The surface this antibody covers on proteasome assembly chaperone 3, from Neoheterodontei, is made of an early strand, the C-terminal helix and a neighboring loop. It mixes exposed nonpolar side chains with several lysines. The binder is an Fv whose heavy chain (HC) and light chain (LC) are each numbered sequentially, and residues without a chain label belong to the target.

Target sequence: MAAPMKPQILCGPENFPVLTKQCAVEINTTRTELIVQTFQDRIFIIVTQFSKIGTLVSVTNDRLTDTSGAALSMASTNVLMGADEPITHVIARNLVTEVPLTKPILLSVALKDSSPKTVKTLAKILPSLL

Starting design: VH: EVQLQQSGAELVKPGASVKLSCTASGFTITDYIMHWVKQRPEQGLEWIGRINAQNGGTKYDPKFQGKATITADTSSNTAYLQLSSLTSEDTAVYYCARFPANGYWGQGTTLTVSS VL: DIVLTQSQKFMSTSVGDRVSVTCKASQNIYMVLAWYQQKPGQSPKALIYSATYRYSGVPDRFTGSGSGTDFTLTISNVQSEDLAEYFCQQSFDDPITFGGGTKLEIK

The predicted pose of the binder on its target:
């Protein structure tokens, strides 16, 4: 069993204002670790059942304009590392569905149980770490 | 230093409306979710609702649907709670808060509804 | 709505003692439970998030435990300044709900 990742704040001439929150949860007998690091310009989210970094997905808030000129907000996903398959994007969007897109999100996903029920449960837990 | 500074106490008559304010310093309200919570001595803490100030999206406890309206003004870094059709049941202390992240709360605003 | 029950409304203790405040959820909320302290005349102050993690600046004597439906806030080596009301809060599912509170009196 991998130990939870413990964040460190590195001290130097400038503070690096990283807020880190984490938890471990058991879903369907599978231990899942969640780590959320809030940076000034982005949020880094790690969801892992393997105690390692997984597929990296960038999640951003795209602003679109409908035919009436009204602004629309929608999430855009871009796989930065790992398998770029349609299911990868579906899992990423579902995991962050309850996370407000106030900043760009870098999401690392390493799941062996990526069933819809597990992903929905994790999505409900993630906001508690923001 | 993070602070949530709330507007001062209000004494209002039944049937009126009131708008309470919560000004954030030390962070930008579009980066976090802001909540409003009601507290009465015998009824404890009740969640009213939340706002995502980045896009204006809100959610409310059904008990407050129609009673409460939560808004934000990003230029003044301020969240607002408007309460309509006031009754004695609205007499309470009202808090704004930033949670679950860090769990910061404002100092509270006492609202008294009295004829 | 998820109901959080704090069965002990009042507790009395002495400086140096160990006390436990309990909170029971009406359904599985995993570890999505926070603990708050509210001293008389003050706003709530966050103590614990995700059931077991202390917020920055919270003394080590405050310890959270539990998951699922049964949660405990333990205060070891109670100090006179711990006179307060303690609330649990869940944010797993809307609406966000709070426990009824436990008032801790220090002799």
């Amino acid at each position: 069993m991998a130990a939870p990742m413990k964040p460190q704040i590195l001290c130097g001439p400038e503070n690096f204002p990283v807020l880190t929150k984490q938890c471990a949860v058991e879903i369907n007998t599978t231990r899942t670790e969640l780590i959320v690091q809030t940076f000034q310009d982005r949020i880094f989210i790690i969801v892992t059942q393997f105690s390692k970094i997984g597929t990296l997905v960038s999640v951003t808030n795209d602003r679109l304009t409908d035919t009436s000129g009204a602004a629309l907000s929608m999430a855009s996903t871009n796989v930065l590392m790992g398998a770029d398959e349609p299911i990868t994007h579906v899992i990423a969007r579902n995991l962050v569905t309850e996370v407000p897109l106030t900043k760009p999100i870098l999401l690392s996903v390493a799941l062996k149980d990526s069933s819809p029920k597990t992903v929905k449960t994790l999505a409900k837990i993630l906001p508690s770490l923001l | 230093e993070v602070q949530l500074q709330q507007s001062g106490a209000e004494l209002v008559k039944p049937g009126a409306s009131v708008k309470l304010s919560c000004t954030a310093s030390g962070f930008t309200i579009t980066d976090y979710i802001m909540h409003w919570v009601k507290q009465r001595p015998e009824q404890g803490l009740e969640w009213i609702g939340r706002i995502n100030a980045q896009n204006g999206g809100t959610k409310y406890d059904p008990k407050f649907q129609g009673k409460a309206t939560i808004t934000a003004d990003t230029s003044s870094n301020t969240a607002y709670l408007q309460l309509s059709s006031l009754t004695s049941e609205d007499t309470a202390v009202y808090y704004c808060a930033r949670f679950p992240a860090n769990g910061y709360w404002g100092q509270g605003t006492t609202l008294t509804v009295s004829s | 709505d998820i109901v959080l029950t704090q069965s002990q409304k009042f507790m009395s203790t002495s400086v140096g003692d160990r006390v436990s405040v309990t909170c029971k959820a009406s359904q599985n909320i995993y570890m999505v439970l926070a603990w708050y302290q509210q001293k008389p005349g003050q706003s709530p102050k966050a103590l614990i998030y995700s059931a077991t993690y202390r917020y920055s600046g919270v003394p080590d004597r405050f310890t959270g435990s539990g998951s699922g439906t049964d949660f405990t806030l333990t205060i070891s080596n109670v100090q006179s300044e711990d006179l307060a009301e303690y609330f649990c809060q869940q944010s797993f599912d809307d609406p966000i709900t709070f426990g009824g509170g436990t008032k801790l009196e220090i002799k």

Every structure here is a prediction, and every effect on binding is computed from the modelled interface rather than measured.

At the outset, LC Y30, LC M31, LC V32 and LC F92 gather around I125 on the helix, with the first two also reaching V25 on the strand. LC D93 pairs with K124. The third HC loop lies against K21 and the end of the target chain, while the other HC loops meet P100, T102 and K103. Each mutant is compared with the working design, the best one so far.

HC Q54->V replaces a glutamine in the second HC loop that rests against T102. The mutant is a better predicted binder. Valine keeps that contact and adds R63, and HC D31 gains a salt bridge to K103. A compact, nonpolar side chain probably fits here at less cost than a flexible amide that must shed water. The substitution enters the working design.

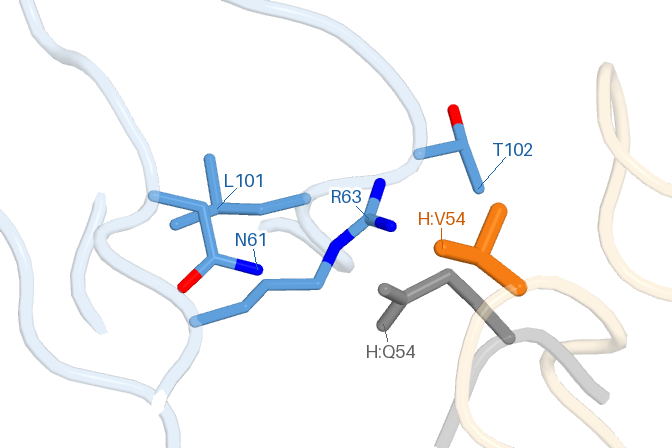
HC Q54->V is shown with target N61, R63, L101 and T102, with the old side chain gray, the new one orange and the target's residues blue. In every panel, a dashed line is a polar contact in that particular model; the text goes by what most predictions agree on, which may be fewer bonds.

HC D31->T + HC Y32->W + LC Y49->K changes the aspartate paired with K103, a tyrosine that only brushes F16 and T38, and a framework tyrosine lying on K21 and L129. The predicted effect is negative. The tryptophan reaches P100 and L130, and the lysine hydrogen-bonds to the L130 backbone, but it also brings positive charge close to K21. The K103 salt bridge is gone, and as the binder shifts, its third HC loop loses backbone hydrogen bonds to K21 and L130. Repulsion and lost bonds could both contribute.

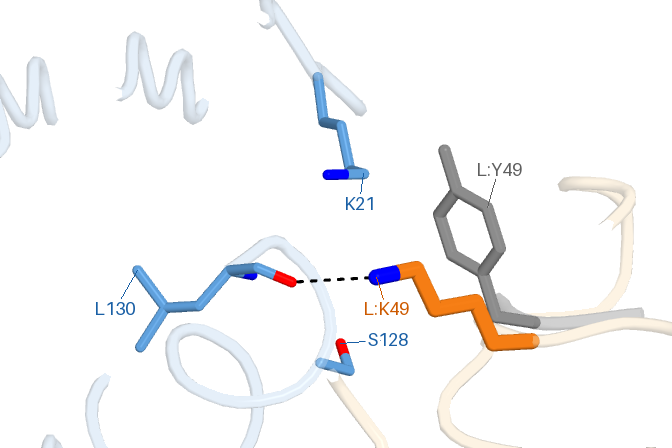
LC Y49->K is shown with target K21, S128 and L130, the old binder laid onto the new pose.

LC Y53->Q removes a ring in the second LC loop that covers Q22 and C23 on the strand. Predicted binding is essentially unchanged. Glutamine only grazes Q22, which suggests that the ring's contact is worth little. The working design keeps tyrosine.

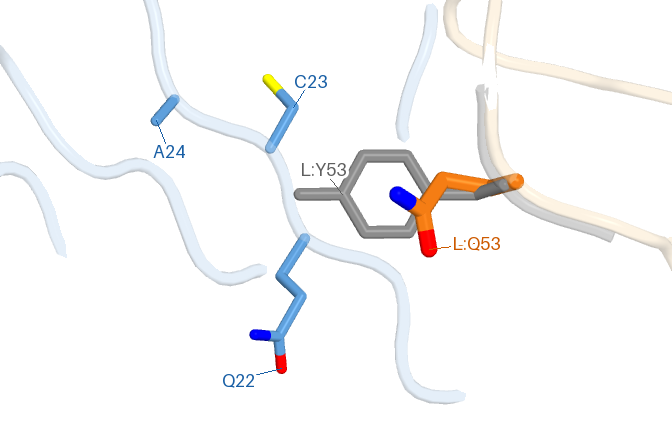
LC Y53->Q is shown with target Q22, C23 and A24.

HC N102->M + LC Y30->L + LC V32->I alters an asparagine against L19, a tyrosine spanning V25, T121 and I125, and a valine on I125. This mutant is predicted to bind far worse. No reliable bound arrangement emerges, so there are no new contacts to interpret. Reshaping both LC residues over I125 may spoil a close fit, but the methionine cannot be ruled out.

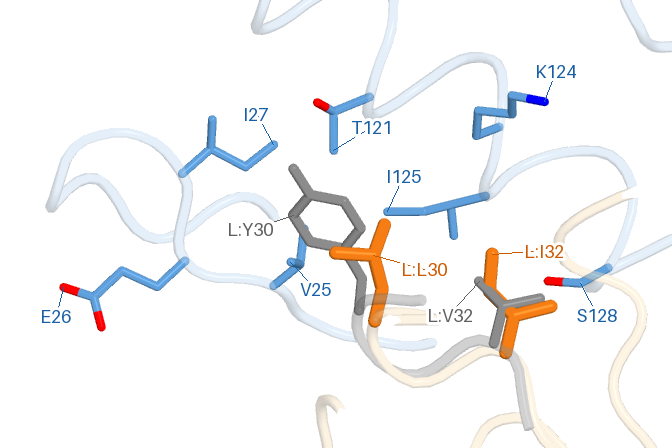
LC Y30->L + LC V32->I is shown with target V25, E26, I27, T121, K124, I125 and S128.

LC V32->T changes only the valine in the first LC loop that sits on I125. The calculation finds little difference, and valine stays. Threonine still meets I125 and also touches S128. The two side chains have nearly the same branched shape, so the position seems to accept a hydroxyl when size is preserved.

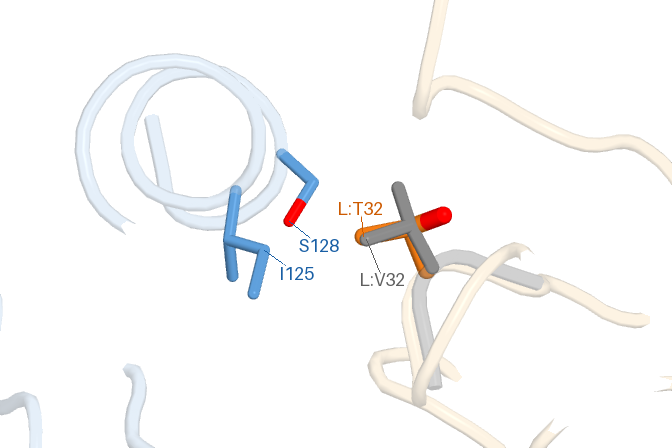
LC V32->T is shown with target I125 and S128.

HC Y32->F + HC A101->Y + LC V32->D involves the tyrosine near F16 and T38, an alanine whose backbone bonds to that of L130, and the valine on I125. The combination is disfavored by the calculation. Phenylalanine finds L19 while HC N102 loses it, and the new tyrosine trades the L130 bond for a backbone hydrogen bond with K21. Aspartate bonds to S128 but gives up I125. Putting a charge beside that nonpolar side chain is plausibly costly, as is a large ring in place of alanine, and this mutant cannot separate the two.

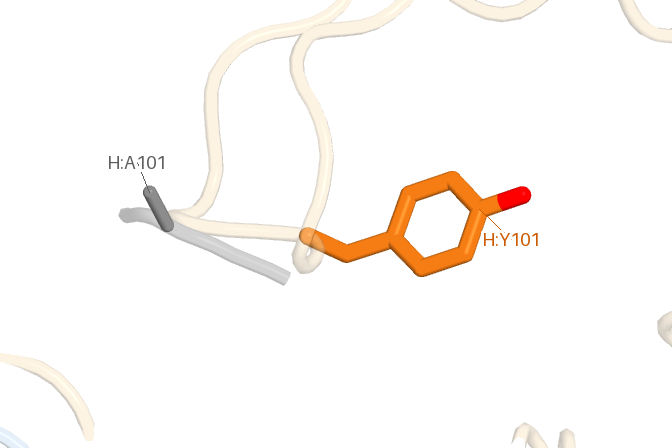
HC A101->Y is shown with the old binder laid onto the new pose and no target residue near enough to draw.

LC Y49->T shortens the framework residue that lies on K21 and L129. The predicted effect is neutral, so the working design stands. Threonine makes only faint contact with K21 and S128, the binder shifts, and the third HC loop loses its bonds to K21 and L130 and its contact with L19. The contacts do not explain why this costs so little. Both replacements of LC Y49 come with a shift, hinting that the ring helps set the binder's orientation.

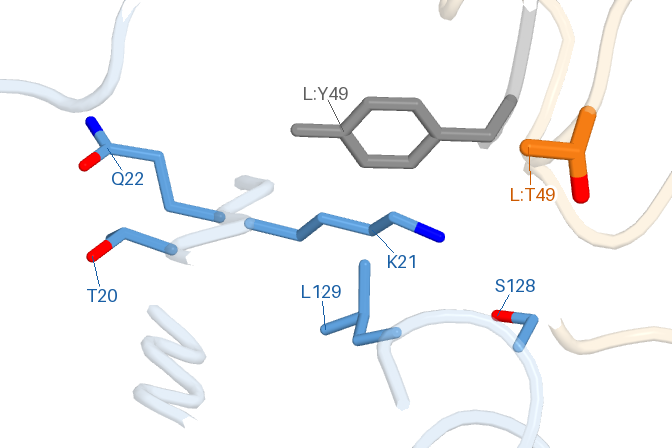
LC Y49->T is shown with target T20, K21, Q22, S128 and L129.

LC V32->I + LC Y53->S + LC S91->L changes the valine on I125, the tyrosine over Q22 and C23, and a serine just within reach of K124 and S128. The result is a much poorer predicted binder, for which the model cannot settle on a complex. Isoleucine and leucine both add bulk facing the helix, so crowding is a reasonable guess. LC V32->I appears in both mutants that lose a dependable pose, which makes it suspect, although it is not tested alone.

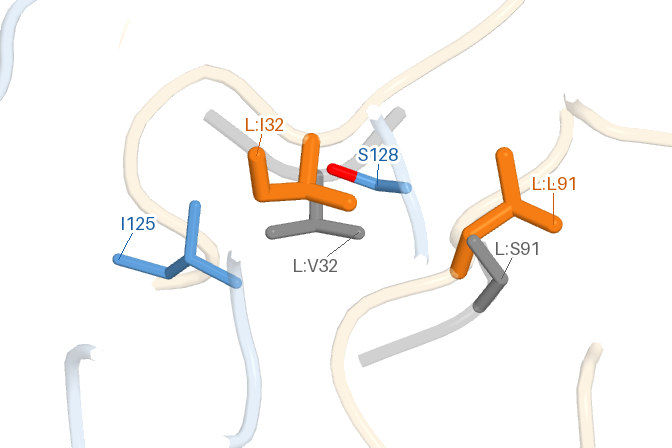
LC V32->I + LC S91->L is shown with target I125 and S128.

HC I33->L + HC N52->R + LC F92->D replaces an isoleucine on P100, an asparagine skimming P100, L101 and T102, and a phenylalanine against K124 and I125. Together they are predicted to impair binding. Leucine holds P100 only loosely, arginine bonds to the T97 backbone, and aspartate pairs with K117. The binder moves, bringing HC R50 near the like-charged K124 and breaking the K103 salt bridge. The new polar contacts may be poor compensation for losing an aromatic ring on the helix.

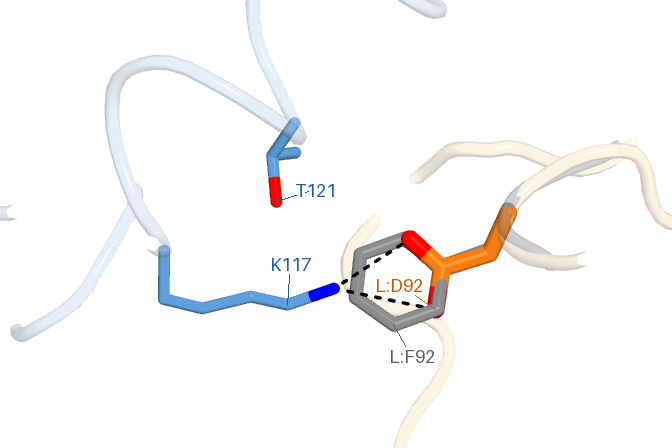
LC F92->D is shown with target K117 and T121, the old binder laid onto the new pose.

HC P100->G + LC Y53->Q + LC D93->E changes a proline that rests on S128 and has a backbone hydrogen bond with K21, the tyrosine over Q22 and C23, and the aspartate paired with K124. This mutant is favored by the calculation. Glycine and glutamine make little contact themselves, but neighboring HC A101 now nestles against K21 and L129 and bonds backbone to backbone with S128. Glutamate keeps the K124 salt bridge and also lies along that lysine, while contacts with K103 and L19 disappear. Since LC Y53->Q is neutral alone, the gain probably comes from a third HC loop freed of proline's constraint, the longer acid, or both. All three substitutions are carried forward.

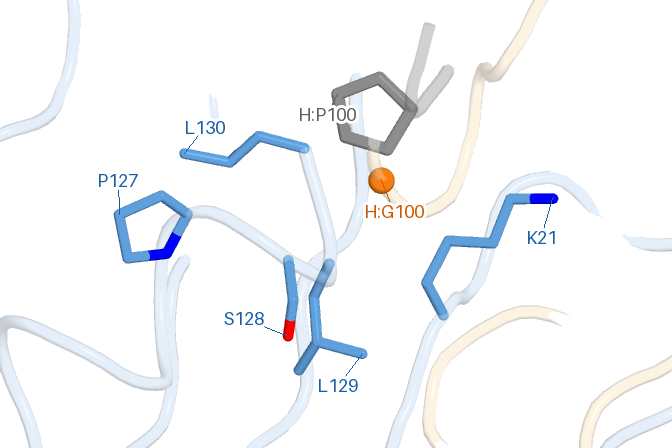
HC P100->G is shown with target K21, P127, S128, L129 and L130.

LC Y55->Q replaces a tyrosine in the second LC loop that has no consistent contact with the target. Predicted binding holds level, and the substitution is not kept. Glutamine also stays clear of the target. Some HC contacts appear, including a salt bridge from HC R50 to E98, but they have no obvious link to the substitution and bring no net benefit.

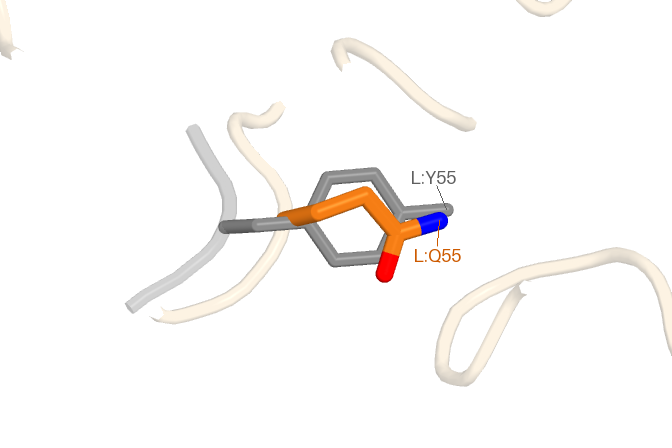
LC Y55->Q is shown with no target residue near enough to draw.

HC G100->N puts a side chain back where glycine lightly touches S128 and L130. The mutant is predicted to bind about as well, and glycine remains. Asparagine bonds to the P127 backbone and leans on S128, as LC V32 now does too. The new bond may merely repay the cost of taking the amide out of water. Evidently the position does not require glycine.

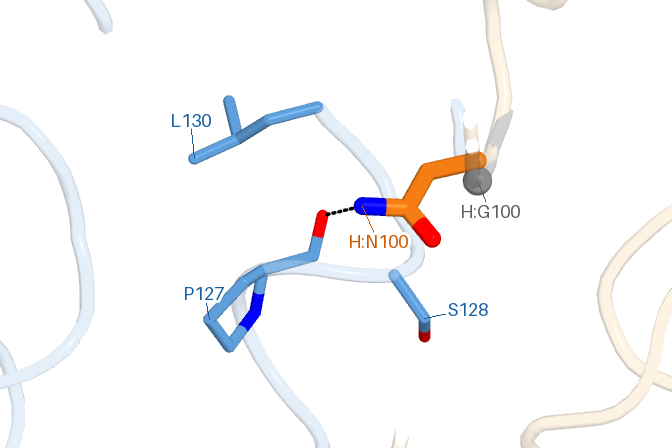
HC G100->N is shown with target P127, S128 and L130.

LC Y30->V + LC R54->Q + LC F92->E changes a tyrosine now covering V25, I27, T121 and I125, an arginine without lasting target contact, and a phenylalanine on T121, K124 and I125. The predicted effect is strongly negative. Valine no longer reaches I27, glutamate retains only T121, and glutamine stays off the target. HC A101 also loses its K21 contact and S128 bond. Removing both rings likely uncovers much of the nonpolar patch between strand and helix. An acid at LC position 92 has now appeared in two disfavored mutants, despite the lysines nearby.

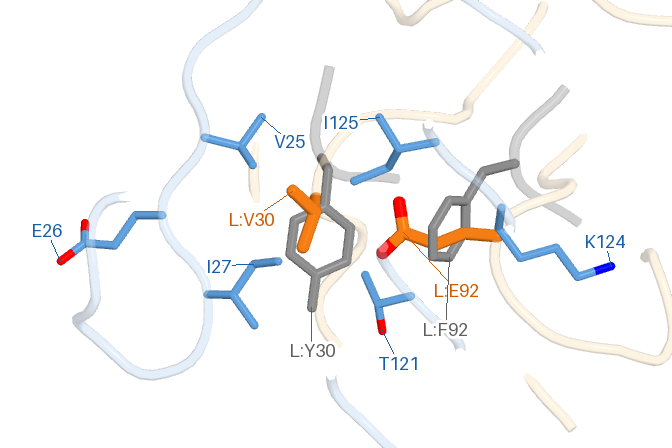
LC Y30->V + LC F92->E is shown with target V25, E26, I27, T121, K124 and I125.

HC I33->L + HC N52->M + LC M31->V alters the isoleucine on P100, the asparagine at the fringe of that proline, and a methionine on C23 and V25. The set is predicted to improve binding. The new HC methionine lies across E98 and P100, HC V54 also reaches P100, and both HC R50 and HC K59 form salt bridges with E98. The LC valine preserves the strand contacts, while leucine touches the target only lightly. Better coverage of the proline, with charge pairing beside it, is a plausible explanation. HC I33->L also occurs in a disfavored mutant, so its own value is unclear. The working design takes all three.

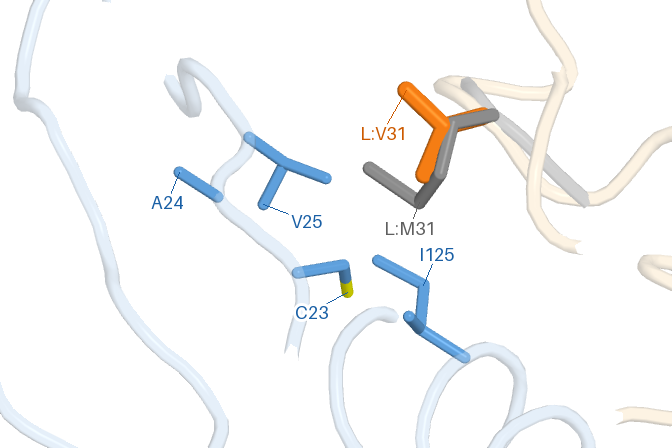
LC M31->V is shown with target C23, A24, V25 and I125.

HC A101->I enlarges the alanine that sits against K21 and L129 and bonds to the S128 backbone. The mutant is a poorer predicted binder and is set aside. Isoleucine keeps both side-chain contacts and adds L130, and LC Y49 gains a hydrogen bond to K21, but the backbone bond moves from S128 to L130. The extra bulk may push the loop out of its preferred seat, which would also fit the earlier result with tyrosine here.

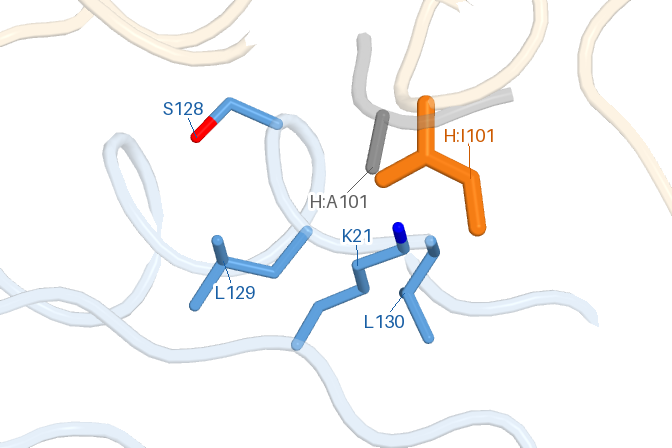
HC A101->I is shown with target K21, S128, L129 and L130.

The best design overall carries HC I33->L + HC N52->M + HC Q54->V + HC P100->G + LC M31->V + LC Y53->Q + LC D93->E. It is predicted to bind far better than the starting design, and its interface is modelled with confidence.

Final design: VH: EVQLQQSGAELVKPGASVKLSCTASGFTITDYLMHWVKQRPEQGLEWIGRIMAVNGGTKYDPKFQGKATITADTSSNTAYLQLSSLTSEDTAVYYCARFGANGYWGQGTTLTVSS VL: DIVLTQSQKFMSTSVGDRVSVTCKASQNIYVVLAWYQQKPGQSPKALIYSATQRYSGVPDRFTGSGSGTDFTLTISNVQSEDLAEYFCQQSFEDPITFGGGTKLEIK

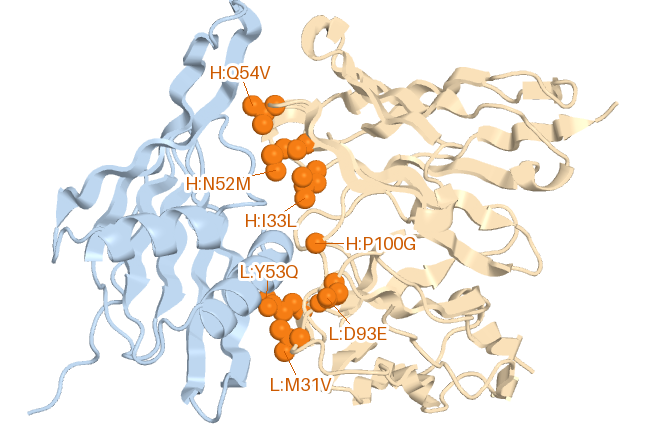
The whole final complex is shown with the target pale blue, the binder pale orange and the side chains that differ from the start as orange spheres.

For this target, the predictions favor broad nonpolar coverage of V25, I27, T121 and I125. Aromatic rings at LC Y30 and LC F92 provide it, supported by compact side chains at LC V31 and LC V32, where threonine is also tolerated in place of the latter. At the end of the helix they favor a small residue, HC A101, close enough to bond with the S128 backbone, with glycine or asparagine before it. The target loop suits nonpolar HC M52 and HC V54 over P100 and T102. Charges fit around these patches, with LC E93 facing K124, and HC R50 and HC K59 facing E98.

The clearest thing to avoid is extra bulk at HC position 101. With less certainty, because the substitutions come in groups, the predictions also argue against shrinking LC Y30, putting acids at LC positions 32 or 92, enlarging LC V32 or LC S91, and placing positive charge beside K21.